Mutating a minibinder against a HicB antitoxin

The target was a type II toxin-antitoxin system HicB family antitoxin from Lactobacillus.

Target sequence: MQEKDLLTYPVVIWPAEKGYNVFVPDLRANGLATQGTSLDNAIYMAGDLIGCMLADTTNYPKATPLDEVVIPAEAKKAITTLISINIKDYRNGDEYDEK

Starting binder sequence: LNGYKSVEEFIRDSRRRLEELKNAEDLSDEERQQALADLIIAIWPVIVFEPLTPEQKRELKAIARESYKAATS

The predicted pose of the binder on its target:
Amino acid sequence: MQEKDLLTYPVVIWPAEKGYNVFVPDLRANGLATQGTSLDNAIYMAGDLIGCMLADTTNYPKATPLDEVVIPAEAKKAITTLISINIKDYRNGDEYDEK
Amino acid sequence: LNGYKSVEEFIRDSRRRLEELKNAEDLSDEERQQALADLIIAIWPVIVFEPLTPEQKRELKAIARESYKAATS
């Protein structure tokens, strides 16, 4: 059963001058941000950020329910969505770094 | 690249900044944690937007991961 390996977090995504901004409210007390080159890439990079940051821990932050996420004031035309990743893909021989 | 001439220069400066922040005695815990978070925020656009070798990408992600651990431990 792989349910313990699936991590799901809400993210906020909104247009930027280049591409899209991403905010992940739960990765630390004040959240953590990244970007993507397109909406699809931003979704991918959000998952990559979550996996990369949490790969070395078993103490995963609690996920905020999607409908309780506070959208940053600067996030005009924002969408919110859930991102799920399999943390096993980020432990020991990172899949995105494999040959 | 935020004013850097090359990805390699950015990587060196990012690693140096991480080590400075891990040992910073002149910052409050809150200031240090935010500076570590800001380093991650600066690194990720480089991973997203710049052409990187696999080795360069791996090193930037390692710096970011170490920064996150320092900021949340």

All structures and binding effects described here were computed predictions, not experimental measurements.

Trial 1. We began with Arg58Lys+Ala64Val+Arg65Val, all in the binder's third helix. Arg65 hydrogen-bonded to the backbone of target Cys52 and rested against target Asp56, Ala64 grazed target Met53, and Arg58 had no lasting partner. The combination probably impaired binding severely. No reliable bound arrangement emerged, so the damage could not be traced to one mutation, and the starting design remained the reference.

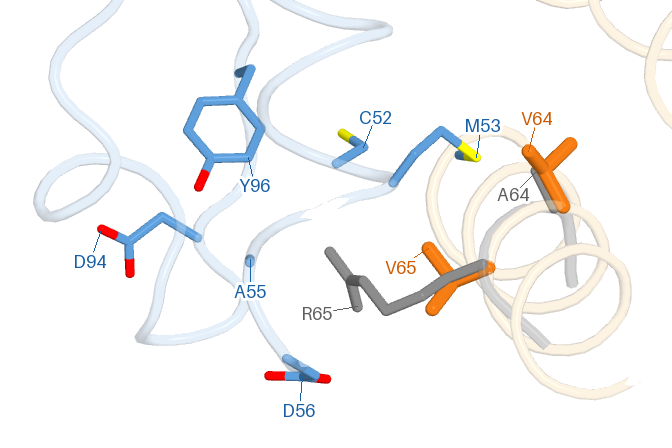
Arg65Val and Ala64Val near target Cys52, Met53 and Asp56, with old side chains in gray, new ones in orange and target residues in blue. These views use one predicted model apiece and draw its polar contacts as dashes; the text goes by what most predictions agree on, which may be fewer bonds.

Trial 2. Phe49Trp changed a second-helix residue that lay against target Gln35 and Thr37. The mutation was predicted to boost affinity, and it entered the reference. Tryptophan kept the contact with target Thr37, reached the target's loop residues Lys18 and Gly19, and hydrogen-bonded to its Gln35. The larger ring, with an NH that phenylalanine lacks, seemed to suit this partly polar surface.

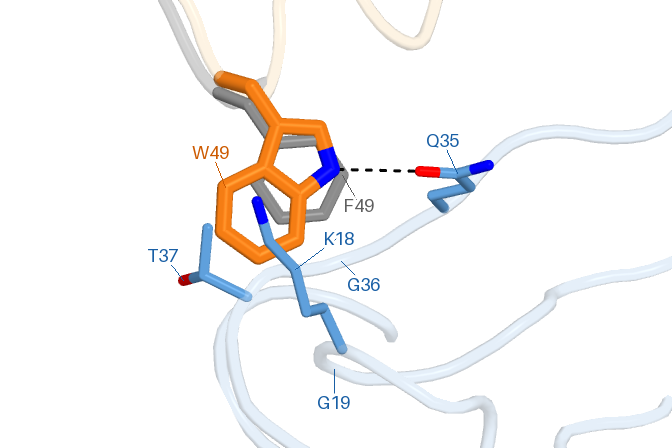
Phe49Trp with target Lys18, Gly19, Gln35 and Thr37.

Trial 3. Trp44Tyr altered another second-helix ring, which touched target Thr34, Asp48, Leu49, Cys52 and Met53. With this mutation, the complex was expected to be far more stable, and the reference now carried Trp44Tyr+Phe49Trp. Tyrosine sat against target Thr34, Met45 and Leu49 and hydrogen-bonded to target Asp48. The likely advantage was a hydroxyl that could pair with the acid while the ring still covered nonpolar surface.

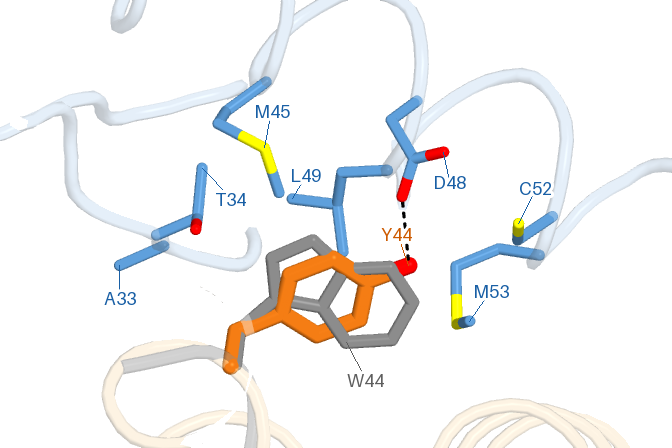
Trp44Tyr with target Thr34, Met45, Asp48 and Leu49.

Trial 4. Next came Ala37Lys+Lys61Ala+Tyr68His. Ala37 touched target Arg28, while Lys61 formed a salt bridge with target Asp48 and met target Cys52. Tyr68 lay among target Leu27, Leu32, Met53 and Leu54, hydrogen-bonding to the Leu27 backbone. Following these mutations, the binder was predicted to bind far more weakly. It could not be placed with confidence. A lost salt bridge, a smaller ring or a positive charge beside arginine could each have contributed.

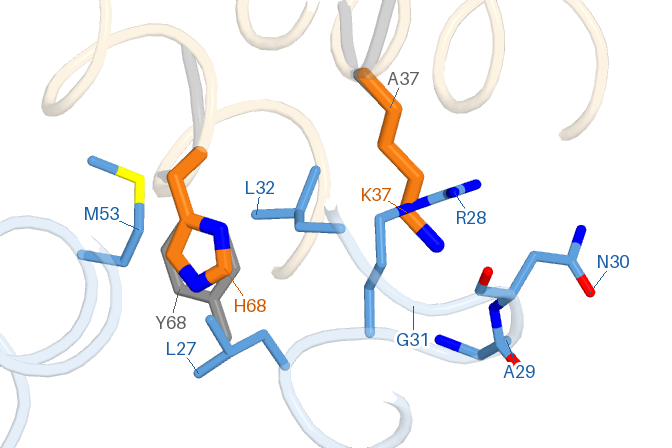
Tyr68His and Ala37Lys, overlaid on the reference pose, near target Leu27, Arg28, Leu32 and Met53.

Trial 5. Glu66Asn removed a charge from a third-helix position with no steady target contact. The variant likely bound on par with the reference and was not kept. Asparagine found no partner either, which probably explained the indifference.

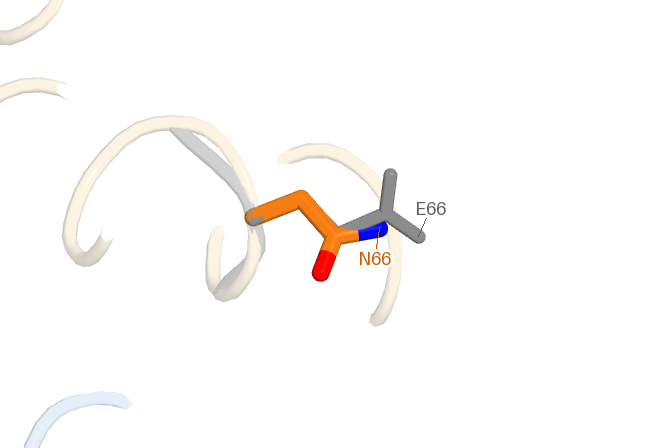
Glu66Asn, with no target residue close enough to be drawn.

Trial 6. Tyr44Ile+Arg65Val+Tyr68Asn replaced residues that hydrogen-bonded to target Asp48 and the backbones of target Cys52 and Leu27, respectively. Together they probably impaired binding greatly. All those bonds disappeared, and the binder shifted. Ile44 touched only target Thr34, Val65 met target Cys52, and Asn68 touched target Met53 and bonded to target Arg28, which parted from binder Gln34 and Ala37. The smaller side chains apparently could not hold the original arrangement.

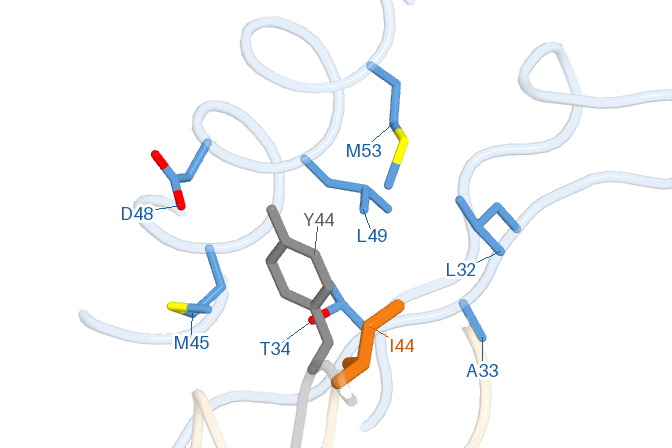
Tyr44Ile with target Thr34, Met45, Asp48 and Leu49.

Trial 7. Gln33Lys changed a second-helix residue that only brushed target Arg28. The mutation was predicted to leave affinity about the same, and the reference stood. Lysine made equally faint contact. Binder Tyr68 lost its hydrogen bond to target Leu27, suggesting that this bond alone was not decisive.

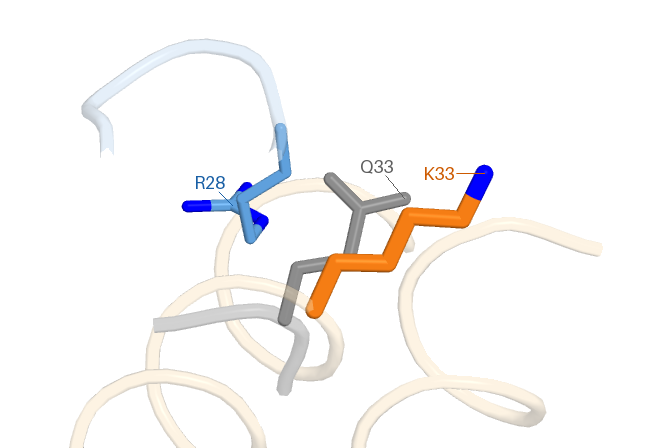
Gln33Lys beside target Arg28.

Trial 8. Ile41Ala shortened a second-helix side chain resting on Leu32, in a target strand. With alanine there, the modelled complex was far less stable. The new residue merely grazed target Ala33, and binder Ile40 lost contact with target Met53, although binder Lys61 gained target Glu95. Isoleucine's nonpolar bulk probably both filled space and kept its neighbour seated.

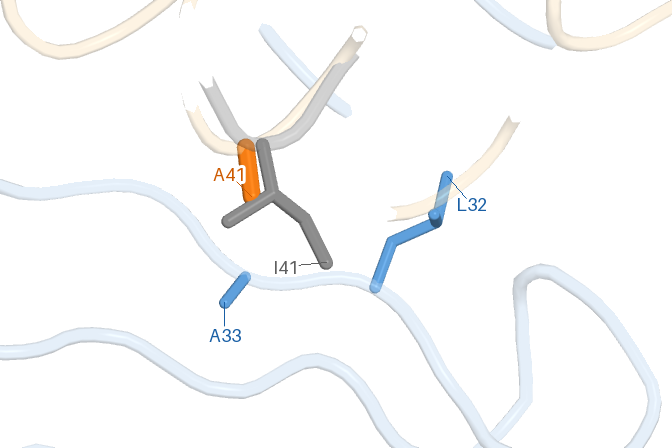
Ile41Ala with target Leu32 and Ala33.

Trial 9. Lys57His replaced a third-helix residue that just reached Asp97, near the end of the target chain. Following this mutation, the binder was expected to bind about as strongly as before, so lysine stayed. Histidine made no lasting contact, but there had apparently been little to lose.

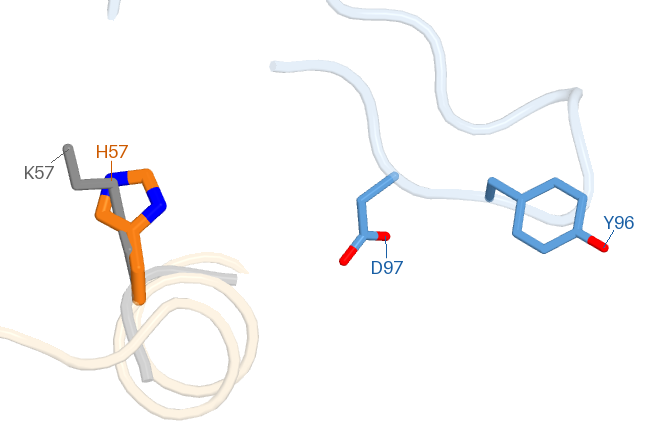
Lys57His near target Tyr96 and Asp97.

Trial 10. We turned to Val48Tyr+Lys57Leu+Ala64Leu. Val48 fitted against target Gln35, Gly36 and Met45, while Lys57 and Ala64 skimmed target Asp97 and Met53. This variant likely bound far more loosely than the reference. Tyr48 hydrogen-bonded to target Thr37 and touched target Asn41, while Leu57 and Leu64 met target Tyr96 and Cys52. However, binder Trp49 lost target Gly19 and its bond to target Gln35, from which binder Pro45 also withdrew. Added bulk may have made new contacts at the expense of better ones.

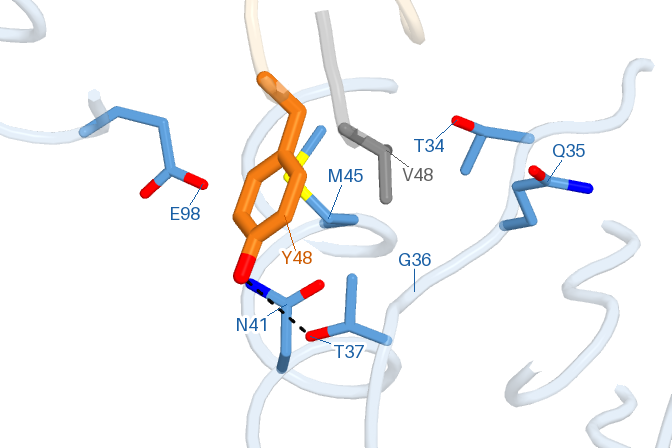
Val48Tyr with target Gln35, Gly36, Thr37, Asn41 and Met45.

Trial 11. Ile41Val+Ala64Tyr+Tyr68Trp changed the isoleucine on target Leu32, the alanine near target Met53, and the tyrosine in the nonpolar patch containing both. The set probably impaired binding severely. No dependable complex was obtained. Two enlarged side chains a helical turn apart might have crowded the patch, but there were no contacts to confirm that.

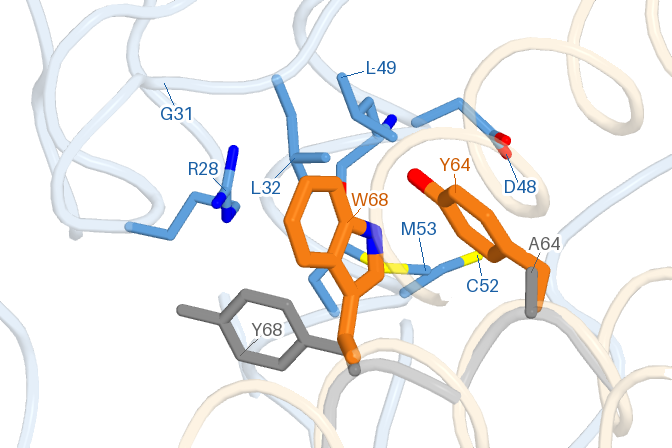
Tyr68Trp and Ala64Tyr, overlaid on the reference pose, near target Arg28, Leu32, Cys52 and Met53.

Trial 12. In Ile41Arg+Tyr44Trp+Arg58Ala, the outgoing isoleucine touched target Leu32, the tyrosine bonded to target Asp48, and the arginine by now lay against target Asp94 and Tyr96. The mutations were predicted to compromise affinity heavily. Arg41 hydrogen-bonded to the backbones of target Asn30 and Gly31, Trp44 packed broadly without bonding to the acid, and Ala58 had no steady partner. Binder Gln34 and Tyr68 also lost their hydrogen bonds. Reversing trial 3 plausibly explained part of the cost.

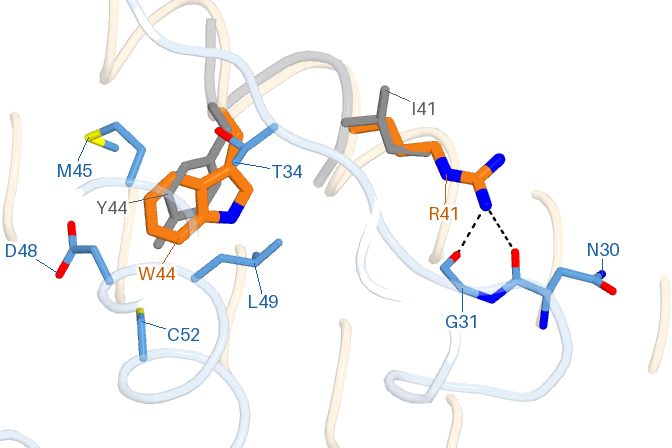
Tyr44Trp and Ile41Arg with target Asn30, Gly31, Thr34 and Asp48.

Trial 13. Ala37Gly removed the methyl group that rested on target Arg28. With glycine in place, the complex was expected to be about as stable as before, and alanine was retained. Glycine only skimmed target Arg28 and Leu32, so the methyl contact seemed to be worth little.

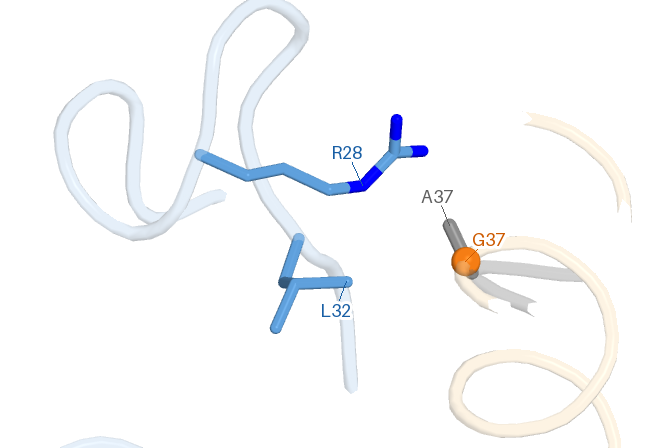
Ala37Gly with target Arg28 and Leu32.

Trial 14. Lys57Arg preserved the positive charge of the residue that brushed target Asp97. Following the swap, predicted binding was about as strong as before, and the reference was unchanged. Arginine formed no stable contact despite the nearby acids, which fitted that result.

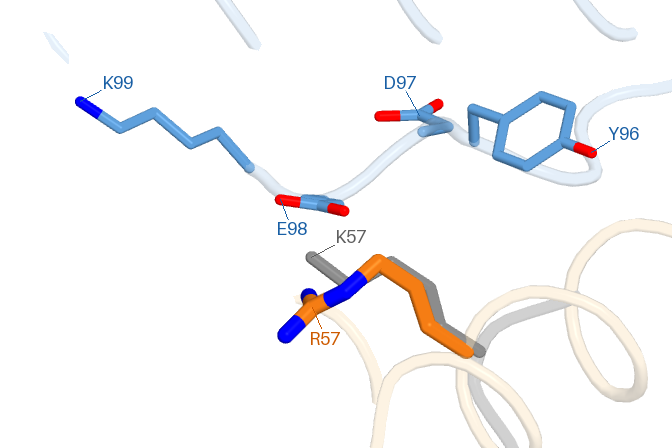
Lys57Arg near target Tyr96, Asp97, Glu98 and Lys99.

Trial 15. Trp49Gln replaced the ring that covered target Lys18, Gly19 and Thr37 and bonded to target Gln35. The variant was likely a much looser binder than the reference. Glutamine scarcely reached target Gln35, and binder Val48 lost its contact there too. The ability to hydrogen-bond was apparently insufficient without a broad aromatic surface.

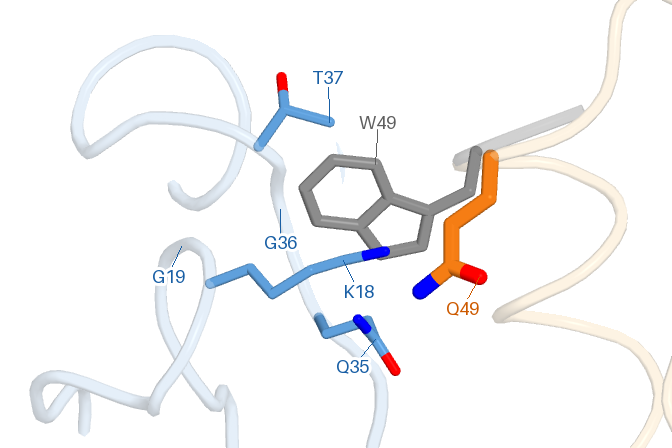
Trp49Gln with target Lys18, Gly19, Gln35 and Thr37.

Trial 16. Lys57Ser put a short, neutral side chain where lysine grazed target Asp97. It probably made no real difference to binding and was not adopted. Serine only brushed target Lys99. Together with histidine and arginine, this suggested that neither size nor charge mattered much here in this reference.

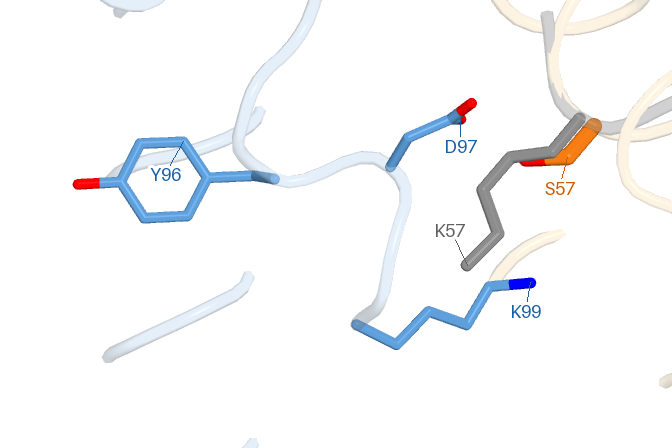
Lys57Ser near target Tyr96, Asp97 and Lys99.

Trial 17. Glu19Arg+Gln33Glu+Pro45Ala spanned the first two helices. Glu19 had no steady target partner, Gln33 brushed target Arg28, and Pro45 leaned on target Gln35. The mutations were predicted to boost affinity, and all three joined the reference. Glu33 packed against target Arg28 and formed a salt bridge with it, Arg19 remained unengaged, and Ala45 only grazed target Gln35. Binder Ile41 and Lys57 gained contacts with target Ala33 and Glu98, respectively. The new charge pair was a plausible cause, as was removing a proline from a helix, but neither was tested alone.

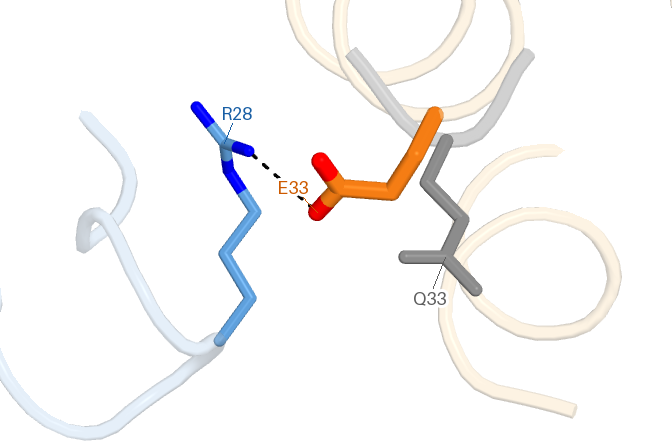
Gln33Glu beside target Arg28.

Trial 18. Val48Asp+Trp49Leu+Lys57Tyr changed both residues lying over target Gln35 to Thr37, plus the lysine that now formed a salt bridge and a backbone hydrogen bond with target Glu98. Following these mutations, the binder was predicted to bind more weakly. Its new aspartate bonded to target Asn41 and touched target Met45, but the leucine and tyrosine hardly reached target Thr37 and Asp48, respectively. Losing tryptophan probably contributed, as in trial 15, though the other changes could also have mattered.

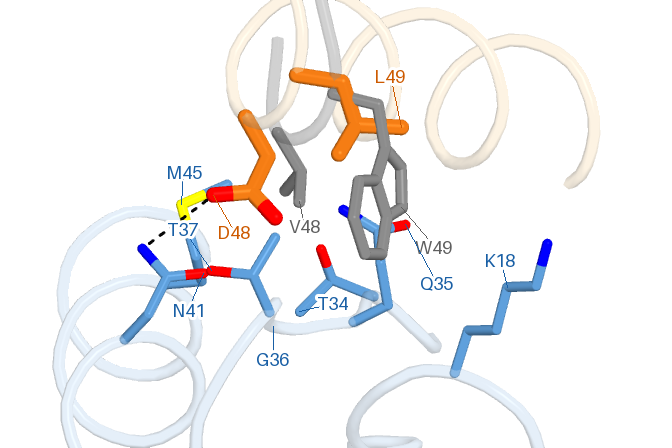
Val48Asp and Trp49Leu with target Gln35, Thr37, Asn41 and Met45.

Trial 19. Ala37Leu enlarged the small residue facing target Arg28. It probably impaired binding and was set aside. Leucine touched target Arg28 and Leu32, and binder Ile41, Tyr68 and Thr72 gained contacts nearby. Yet binder Gln34 and Tyr68 lost their hydrogen bonds, and binder Lys57 no longer lay against target Glu98. Since glycine had been tolerated, extra bulk disturbing the neighbours seemed the likely problem.

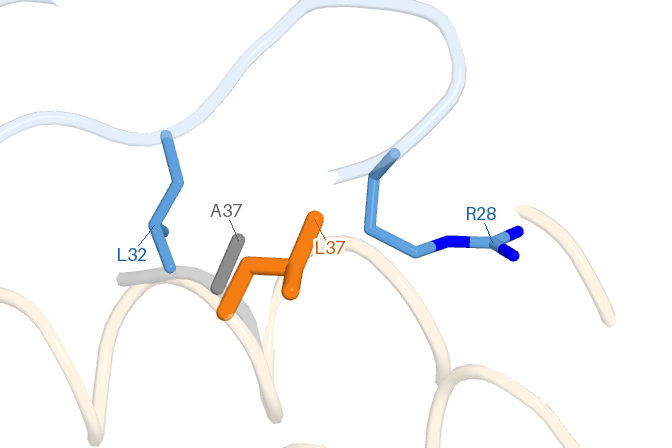
Ala37Leu with target Arg28 and Leu32.

The best design came from trial 17 and carried Glu19Arg+Gln33Glu+Trp44Tyr+Pro45Ala+Phe49Trp. Its interface was modelled with confidence, and its predicted binding was far better than that of the starting design.

Final binder sequence: LNGYKSVEEFIRDSRRRLRELKNAEDLSDEEREQALADLIIAIYAVIVWEPLTPEQKRELKAIARESYKAATS

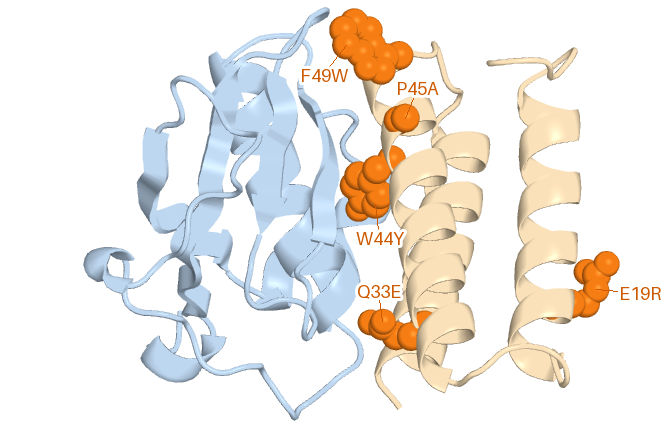
The whole final complex, with the target in pale blue, the binder in pale orange and side chains that differ from the start as orange spheres.

So what did this target want? The predictions favored a second helix with tyrosine at 44, bonding to target Asp48, and tryptophan at 49, spanning target Lys18, Gly19, Gln35 and Thr37. They also favored isoleucine's nonpolar bulk at 41 and a small residue at 37. Single mutations supported each of these preferences.

The other preferences rested on combined mutations and were less certain. They included glutamate at binder position 33 opposite target Arg28, compact residues at 48 and 64, lysine at 61 opposite target Asp48, arginine at 65 reaching the backbone of target Cys52, and tyrosine at 68 on the patch around target Met53. Binder positions 57 and 66 tolerated the single mutations tried.

The predictions argued against shrinking binder residues 41 or 49, enlarging 37, or replacing several contact residues at once. They favored additional contacts mainly when the surrounding packing and hydrogen bonds stayed largely in place.